The target is the C-terminal domain of a bacterial protein of the Activator of Hsp90 ATPase homologue 1/2-like family. The site considered here combines helices, strands and adjoining loops, with a mixture of aromatic, aliphatic and polar side chains. All structures and binding effects described below are computed, not measured.

Target sequence: MTEGFVSAWPAAQLDKEVIVTRVVAAGLDRAFAAWADPAQIVQWFGPEGFTLDTHEIDIRPGGRWRFDMIAPDGTAFSNRITFLRIEPSRLIEADHGTDADDDPDRFRLLVTFDAQDNGKTVVTLRQMHPTPERRGIVIGFGAVEFGGQTLDKLARHVER

Starting sequence of the 63-residue helical minibinder: DKIDEMLDLVEELRELKRKGASKKKKDEVMKKMKKLRKEILPDSGYALYVKIVMTWAIIELDK

Folding the sequences together gives this model.
Amino acid sequence: MTEGFVSAWPAAQLDKEVIVTRVVAAGLDRAFAAWADPAQIVQWFGPEGFTLDTHEIDIRPGGRWRFDMIAPDGTAFSNRITFLRIEPSRLIEADHGTDADDDPDRFRLLVTFDAQDNGKTVVTLRQMHPTPERRGIVIGFGAVEFGGQTLDKLARHVER
Amino acid sequence: DKIDEMLDLVEELRELKRKGASKKKKDEVMKKMKKLRKEILPDSGYALYVKIVMTWAIIELDK
Repeated sequence: MTEGFVSAWPAAQLDKEVIVTRVVAAGLDRAFAAWADPAQIVQWFGPEGFTLDTHEIDIRPGGRWRFDMIAPDGTAFSNRITFLRIEPSRLIEADHGTDADDDPDRFRLLVTFDAQDNGKTVVTLRQMHPTPERRGIVIGFGAVEFGGQTLDKLARHVER
Repeated sequence: DKIDEMLDLVEELRELKRKGASKKKKDEVMKKMKKLRKEILPDSGYALYVKIVMTWAIIELDK
């Protein structure tokens, strides 16, 4: 068992979390850089069908990524991710929500990276919601499916 | 409530997609979703996920 698996998981509140995982055919540092390099994450992040328009990106503890997700009809949806903790090639922890200070439904993201013996990386995306009821609602809206789409786009990005 | 109603509409659209329903039927559900979105989004704590599911619905209508 790799150290990253154990040390990267805070105490689980599983009734509040949505967890999606994907094995990508890329080494640990390449998988991590896909998330941590501003020039990369803007290329692949998000569910299928969106394009992204970045207004501000600073991937450091306390830094922010402010961007619009743009629907096929041109409608823009504001997003803000505020980075909290970044441990190179191990984890990224952040808050995600709309680009509004008063958004009570921001959720915590934890992305962890764990190397396999075969040169591949297990990427785990945890969404931590404030209540079990909120978790159930976002699952009903497709949080599992959309998280899977995001990690599929990550895989396509790093496996080229 | 309005969130439960939106969840029901999302599931209805998923069912219509699964059984290959006409674009016209999917459009009718989408119209209801757009109306309900306006009632939810200005003060909704679920705004991000509602926006994401509306984008998915738009993509489904283009298929």

Each design is made from, and compared with, the best sequence so far, termed the reference. Substitutions always refer to the binder.

The first design carries T55A in helix 3. The starting binder cannot be placed reliably on the target, so T55 has no assignable partners. Predicted affinity is essentially unchanged. A55 lies against target F50 and A71, but its methyl group brings no evident advantage, and the starting sequence remains the reference.

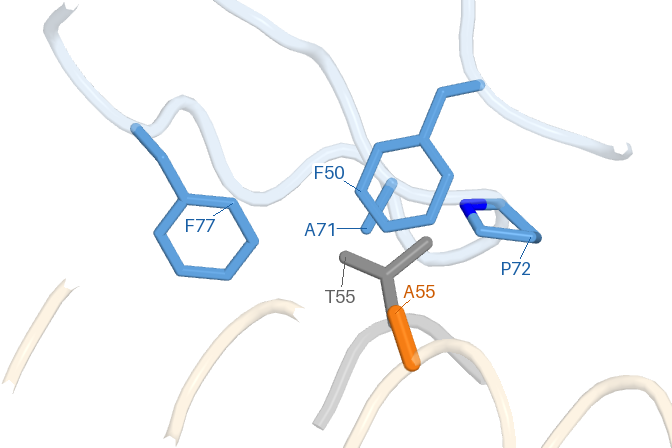
T55A near target F50, A71, P72 and F77, with the old side chain in gray, the new one in orange and target residues in blue. In every panel, a dashed line is a polar contact in that particular model; a bond that most other predictions lack is treated as absent in the text.

R37Q replaces an arginine in helix 2 whose contacts are likewise undefined. Predicted affinity rises sharply, and this design becomes the reference. Q37 has no persistent partner on the target, so direct contacts do not explain the gain. Removing a positive charge from this lysine-rich helix may help indirectly.

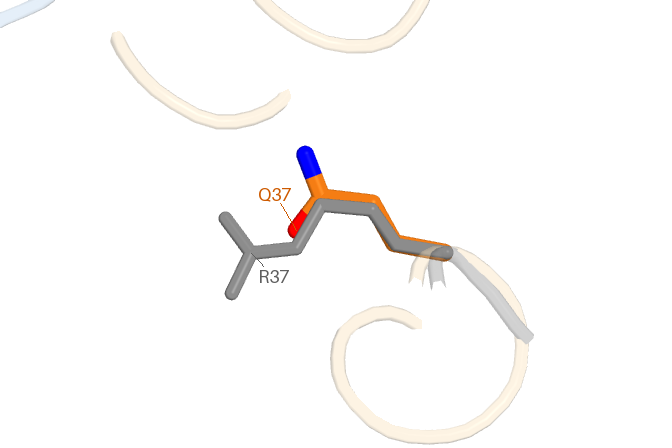
R37Q, with the old binder superposed on the new pose and no target residue near enough to show.

In helix 3, Y49I replaces a tyrosine that rests against target V138 and F141. The predicted effect is positive, and the substitution is retained. I49 keeps both partners and adds A143. Binder Y46 leaves target F141, while V10 meets that ring, R14 hydrogen-bonds to its backbone, and W56 reaches target F146. The smaller aliphatic side chain probably lets helices 1 and 3 settle together on this nonpolar surface.

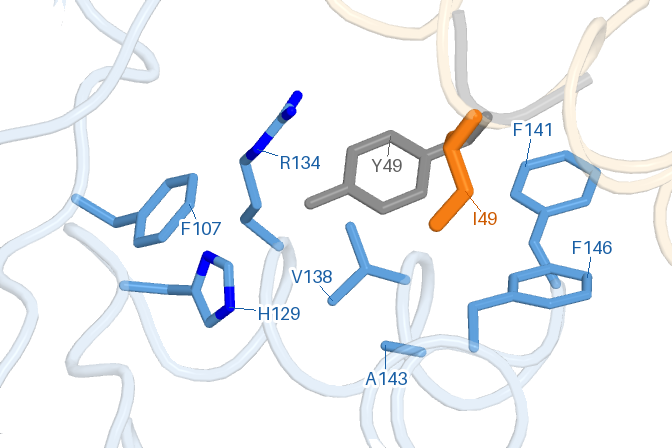
Y49I among target residues including V138, F141, A143 and F146.

K51Y alters a helix 3 lysine that contacts target F50, A71 and F77 and forms a salt bridge with D73. This design underperforms in silico. Y51 touches A71, T75 and F77 and hydrogen-bonds to D73 and T75, but the F50 contact is lost, as is that between binder I49 and target A143. Neutral hydrogen bonds apparently do not make up for the charge pair and the lost packing.

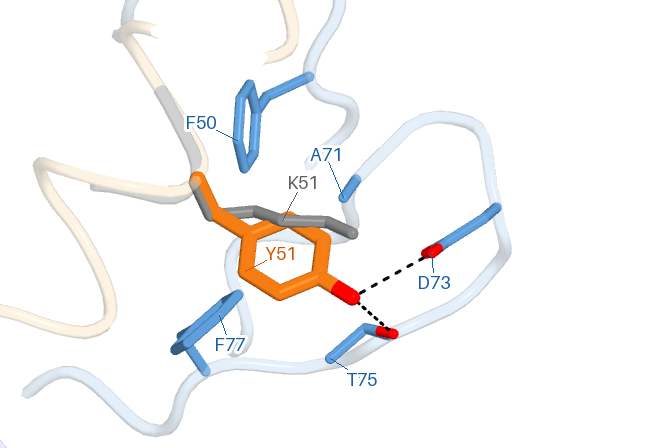
K51Y with target F50, A71, D73, T75 and F77.

The neighboring I52, which sits against target P47, F50 and F146, is exchanged for its isomer in I52L. Predicted affinity falls. L52 keeps the same partners, yet binder I49 loses target A143 and binder V53 loses F146. Moving the side-chain branch may disturb the seating of helix 3 in this pose.

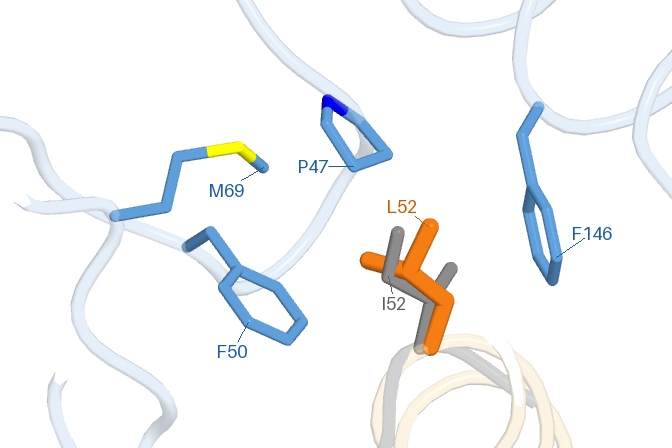
I52L with target P47, F50, M69 and F146.

Near the end of helix 3, I59V shortens a residue that only grazes target E48. The design performs much like the reference in silico and is not adopted. V59 makes no lasting contact, consistent with a peripheral position where one carbon matters little.

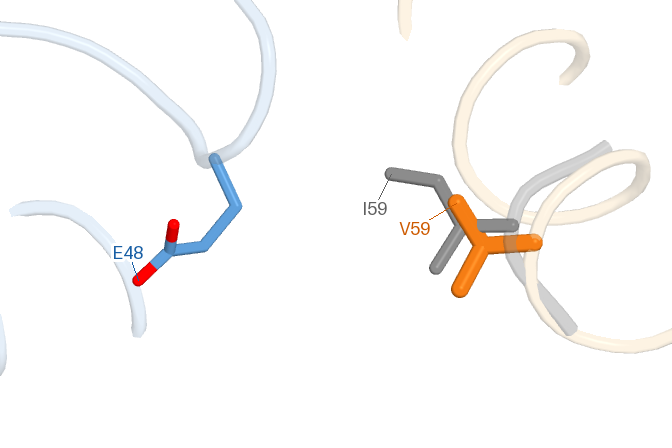
I59V beside target E48.

W56H puts a smaller, more polar ring in place of a helix 3 tryptophan that leans on target F146. The predicted effect is neutral, and tryptophan stays. H56 still meets F146 and hydrogen-bonds to the backbone of target E48, while binder I49 trades A143 for F146. The hydrogen bond may offset the reduced nonpolar surface.

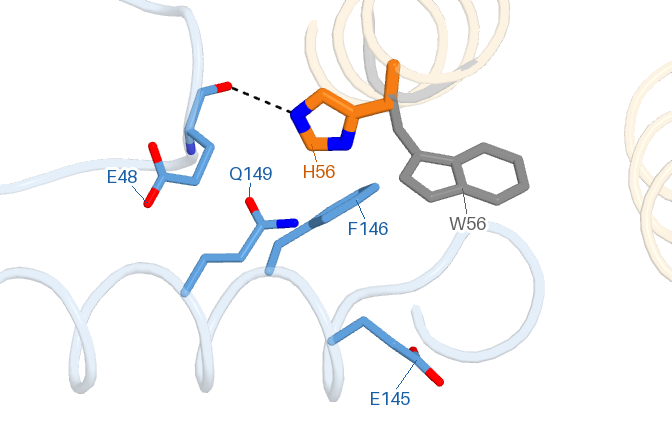
W56H with target E48, E145, F146 and Q149.

T55M lengthens a threonine that, in the current reference, contacts target F50 and P72. The result is a large predicted loss. M55 lies against F50, M69 and A71. Binder I3 gains target I137 and I49 gains F146, but K51 is separated from F50. Alanine was tolerated here, albeit in the poorly placed starting binder, so the likely difficulty is fitting a long side chain into limited space.

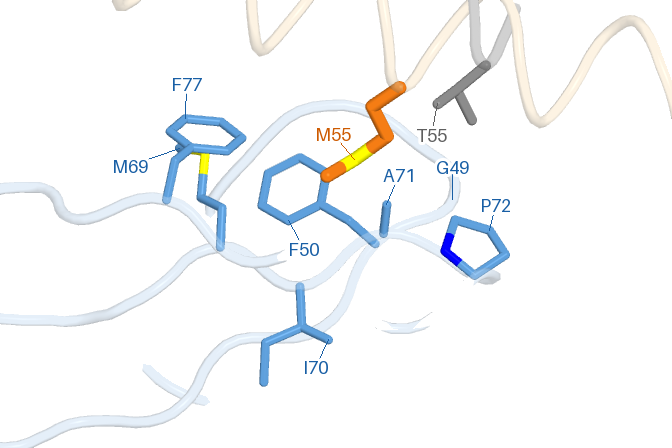
T55M with target residues including F50, M69, A71 and P72.

I52W introduces a bulky aromatic group where isoleucine meets target P47, F50 and F146. Predicted affinity drops. W52 keeps these partners and extends to M69, F77 and H96. Some contacts form elsewhere, but binder K51 loses target F50 and A71, and the backbone of binder G45 loses its hydrogen bond to R134. The indole seems to gain its wider reach by displacing its neighbors.

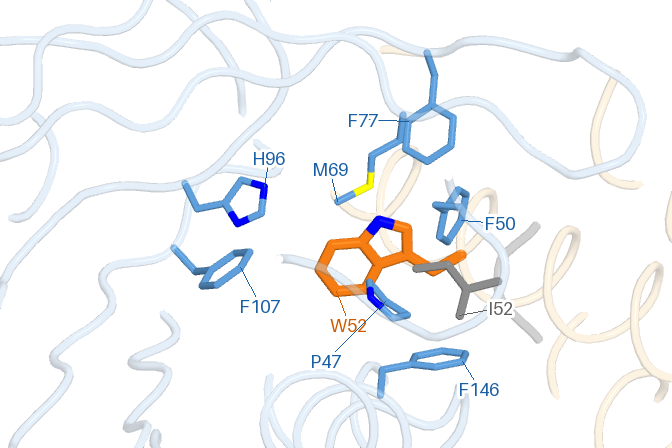
I52W with target residues including P47, F50, M69, F77, H96 and F146.

In helix 1, L7M changes a leucine nestled against target I137, G140 and F141. The predicted effect is strongly negative. M7 touches the same residues, but binder Y46 loses target R134, and I49 gives up V138 and A143 while gaining F146. Branched leucine may brace this part of the interface better than flexible methionine.

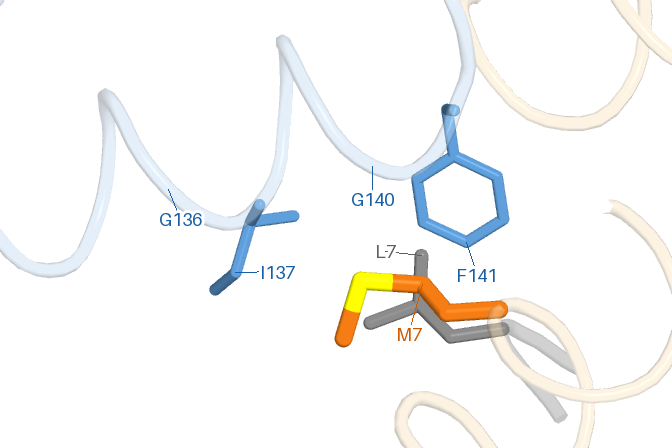
L7M with target G136, I137, G140 and F141.

A47P lies in the loop before helix 3, where alanine makes only marginal contact with target F77. The design outperforms the reference by a wide margin in silico and replaces it. The pose shifts, bringing binder P47 against target D105 and R134. Binder I3 gains target I137, L41 gains F77 and L48 gains N79, whereas G45 and Y46 release R134 and Y46 also leaves I137. Proline restricts the backbone and often suits the start of a helix, so it may stabilize a better-fitting approach of helix 3.

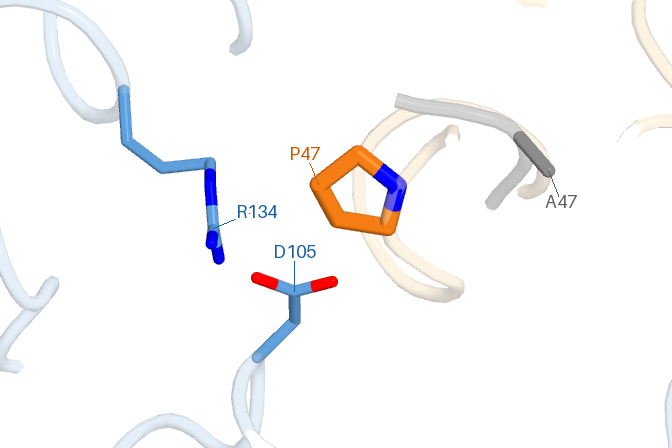
A47P near target D105 and R134, with the old binder superposed on the new pose.

M6V shortens a helix 1 methionine that contacts target F141. Predicted affinity falls steeply. V6 still reaches F141, but the pose moves. Although binder I49 gains target F141, A143 and F146, helix 1 loosens: L7 leaves I137, V10 leaves F141, and R14 loses its hydrogen bond to the G140 backbone. Valine, shorter and less suited to helices, probably supports this arrangement less well.

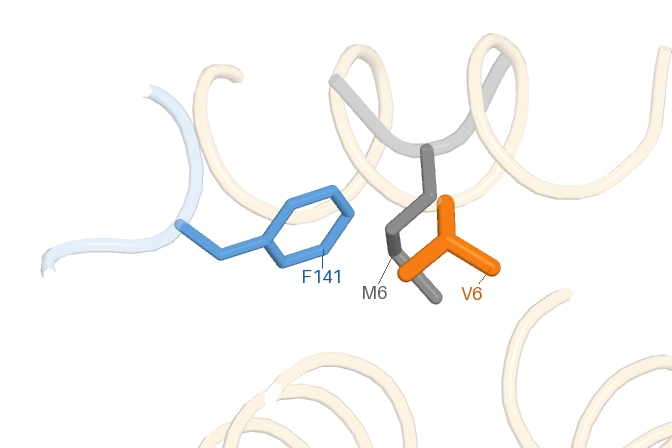
M6V beside target F141.

K51E reverses the charge of a lysine whose partner is now target F77. A large predicted loss follows. E51 retains F77 and hydrogen-bonds to N79, but the binder adopts a different pose. Repulsion from nearby acidic target residues such as D73 is one possible cause. Both replacements tried here remove the positive charge and lower predicted affinity, suggesting that the charge is useful.

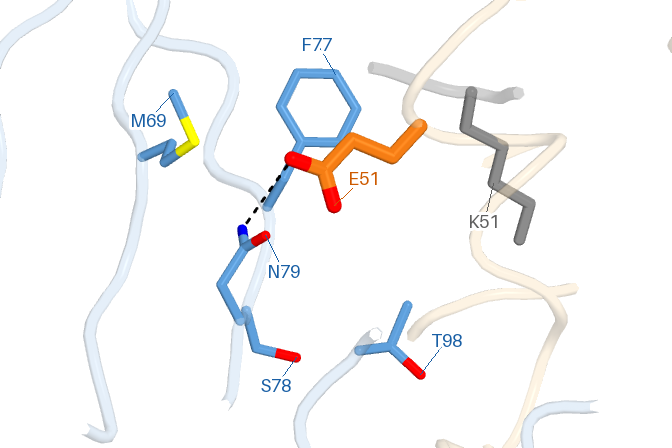
K51E with target M69, F77, S78, N79 and T98.

I52L is now made in the proline-containing reference, where I52 contacts target M69, F77 and F146. Predicted affinity holds about level, and isoleucine is kept. L52 preserves these partners and adds F50, while binder V53 gains target G142 and I59 gains F50. The contrast with the earlier predicted loss suggests that the shifted pose is more accommodating at this position.

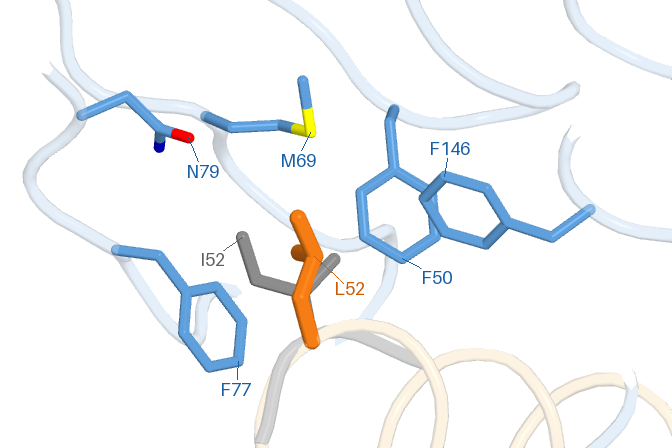
I52L with target F50, M69, F77, N79 and F146.

V10A trims a helix 1 valine that touches target F141. There is no appreciable predicted gain or loss, and the reference stands. A10 has no stable target contact. Other binder residues also surround F141, which may make this contact dispensable.

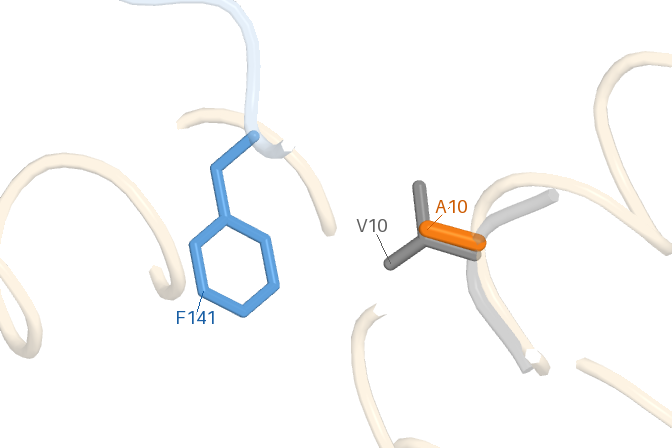
V10A beside target F141.

I52K places a charged side chain where isoleucine meets target M69, F77 and F146. The design is on a par with the reference in silico and is not carried forward. K52 loses F146 but keeps M69 and F77 and hydrogen-bonds to N79. Binder L41 gains target T75, and V53 gains G142. The lysine's hydrocarbon stem plausibly substitutes for isoleucine while its amino group finds a polar partner.

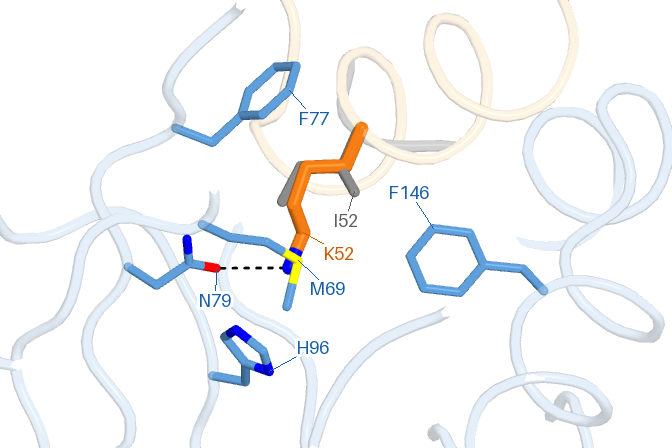
I52K with target M69, F77, N79, H96 and F146.

The best design overall is R37Q/Y49I/A47P, which has a confidently modelled interface and far outperforms the starting binder in silico.

Final sequence: DKIDEMLDLVEELRELKRKGASKKKKDEVMKKMKKLQKEILPDSGYPLIVKIVMTWAIIELDK

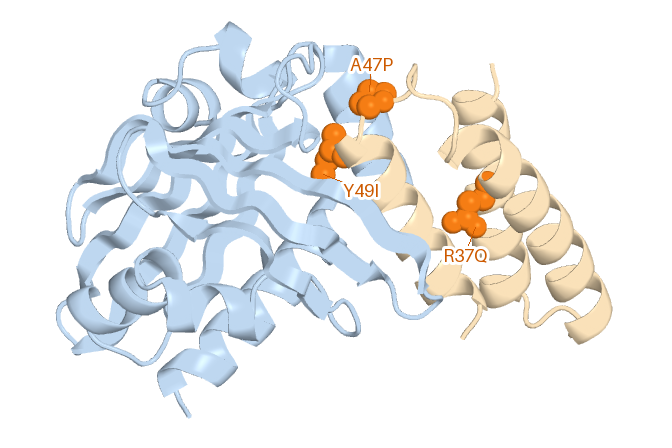
The final complex, with the target in pale blue, the binder in pale orange and side chains that differ from the start as orange spheres.

For this target, the predictions favor nonpolar coverage of F141 and its neighbors by two binder helices. Helix 1 supplies I3, M6 and L7, with R14 hydrogen-bonding to the target backbone at G140 and F141. Helix 3 supplies V50, V53, M54 and A57. Methionine is preferred to valine at binder position 6 and leucine to methionine at 7, whereas 10 tolerates alanine. Binder L41, L48, K51, I52 and T55 cover target F77. W56 lies against target P47, F50 and F146 and, like E60, hydrogen-bonds to Q149, although histidine was tolerated at 56 in the earlier pose.

The models also favor proline at binder position 47, isoleucine over tyrosine at 49, where the side chain ends up among target F107, H129, R134 and V138, and glutamine over arginine at 37, away from the interface. Position 51 does best with lysine, and 52 accepts isoleucine, leucine or lysine in the final pose. The predictions argue against tyrosine or glutamate at 51 and, on evidence from the earlier pose, against added bulk at 52 or 55, where new contacts come at the expense of neighboring ones.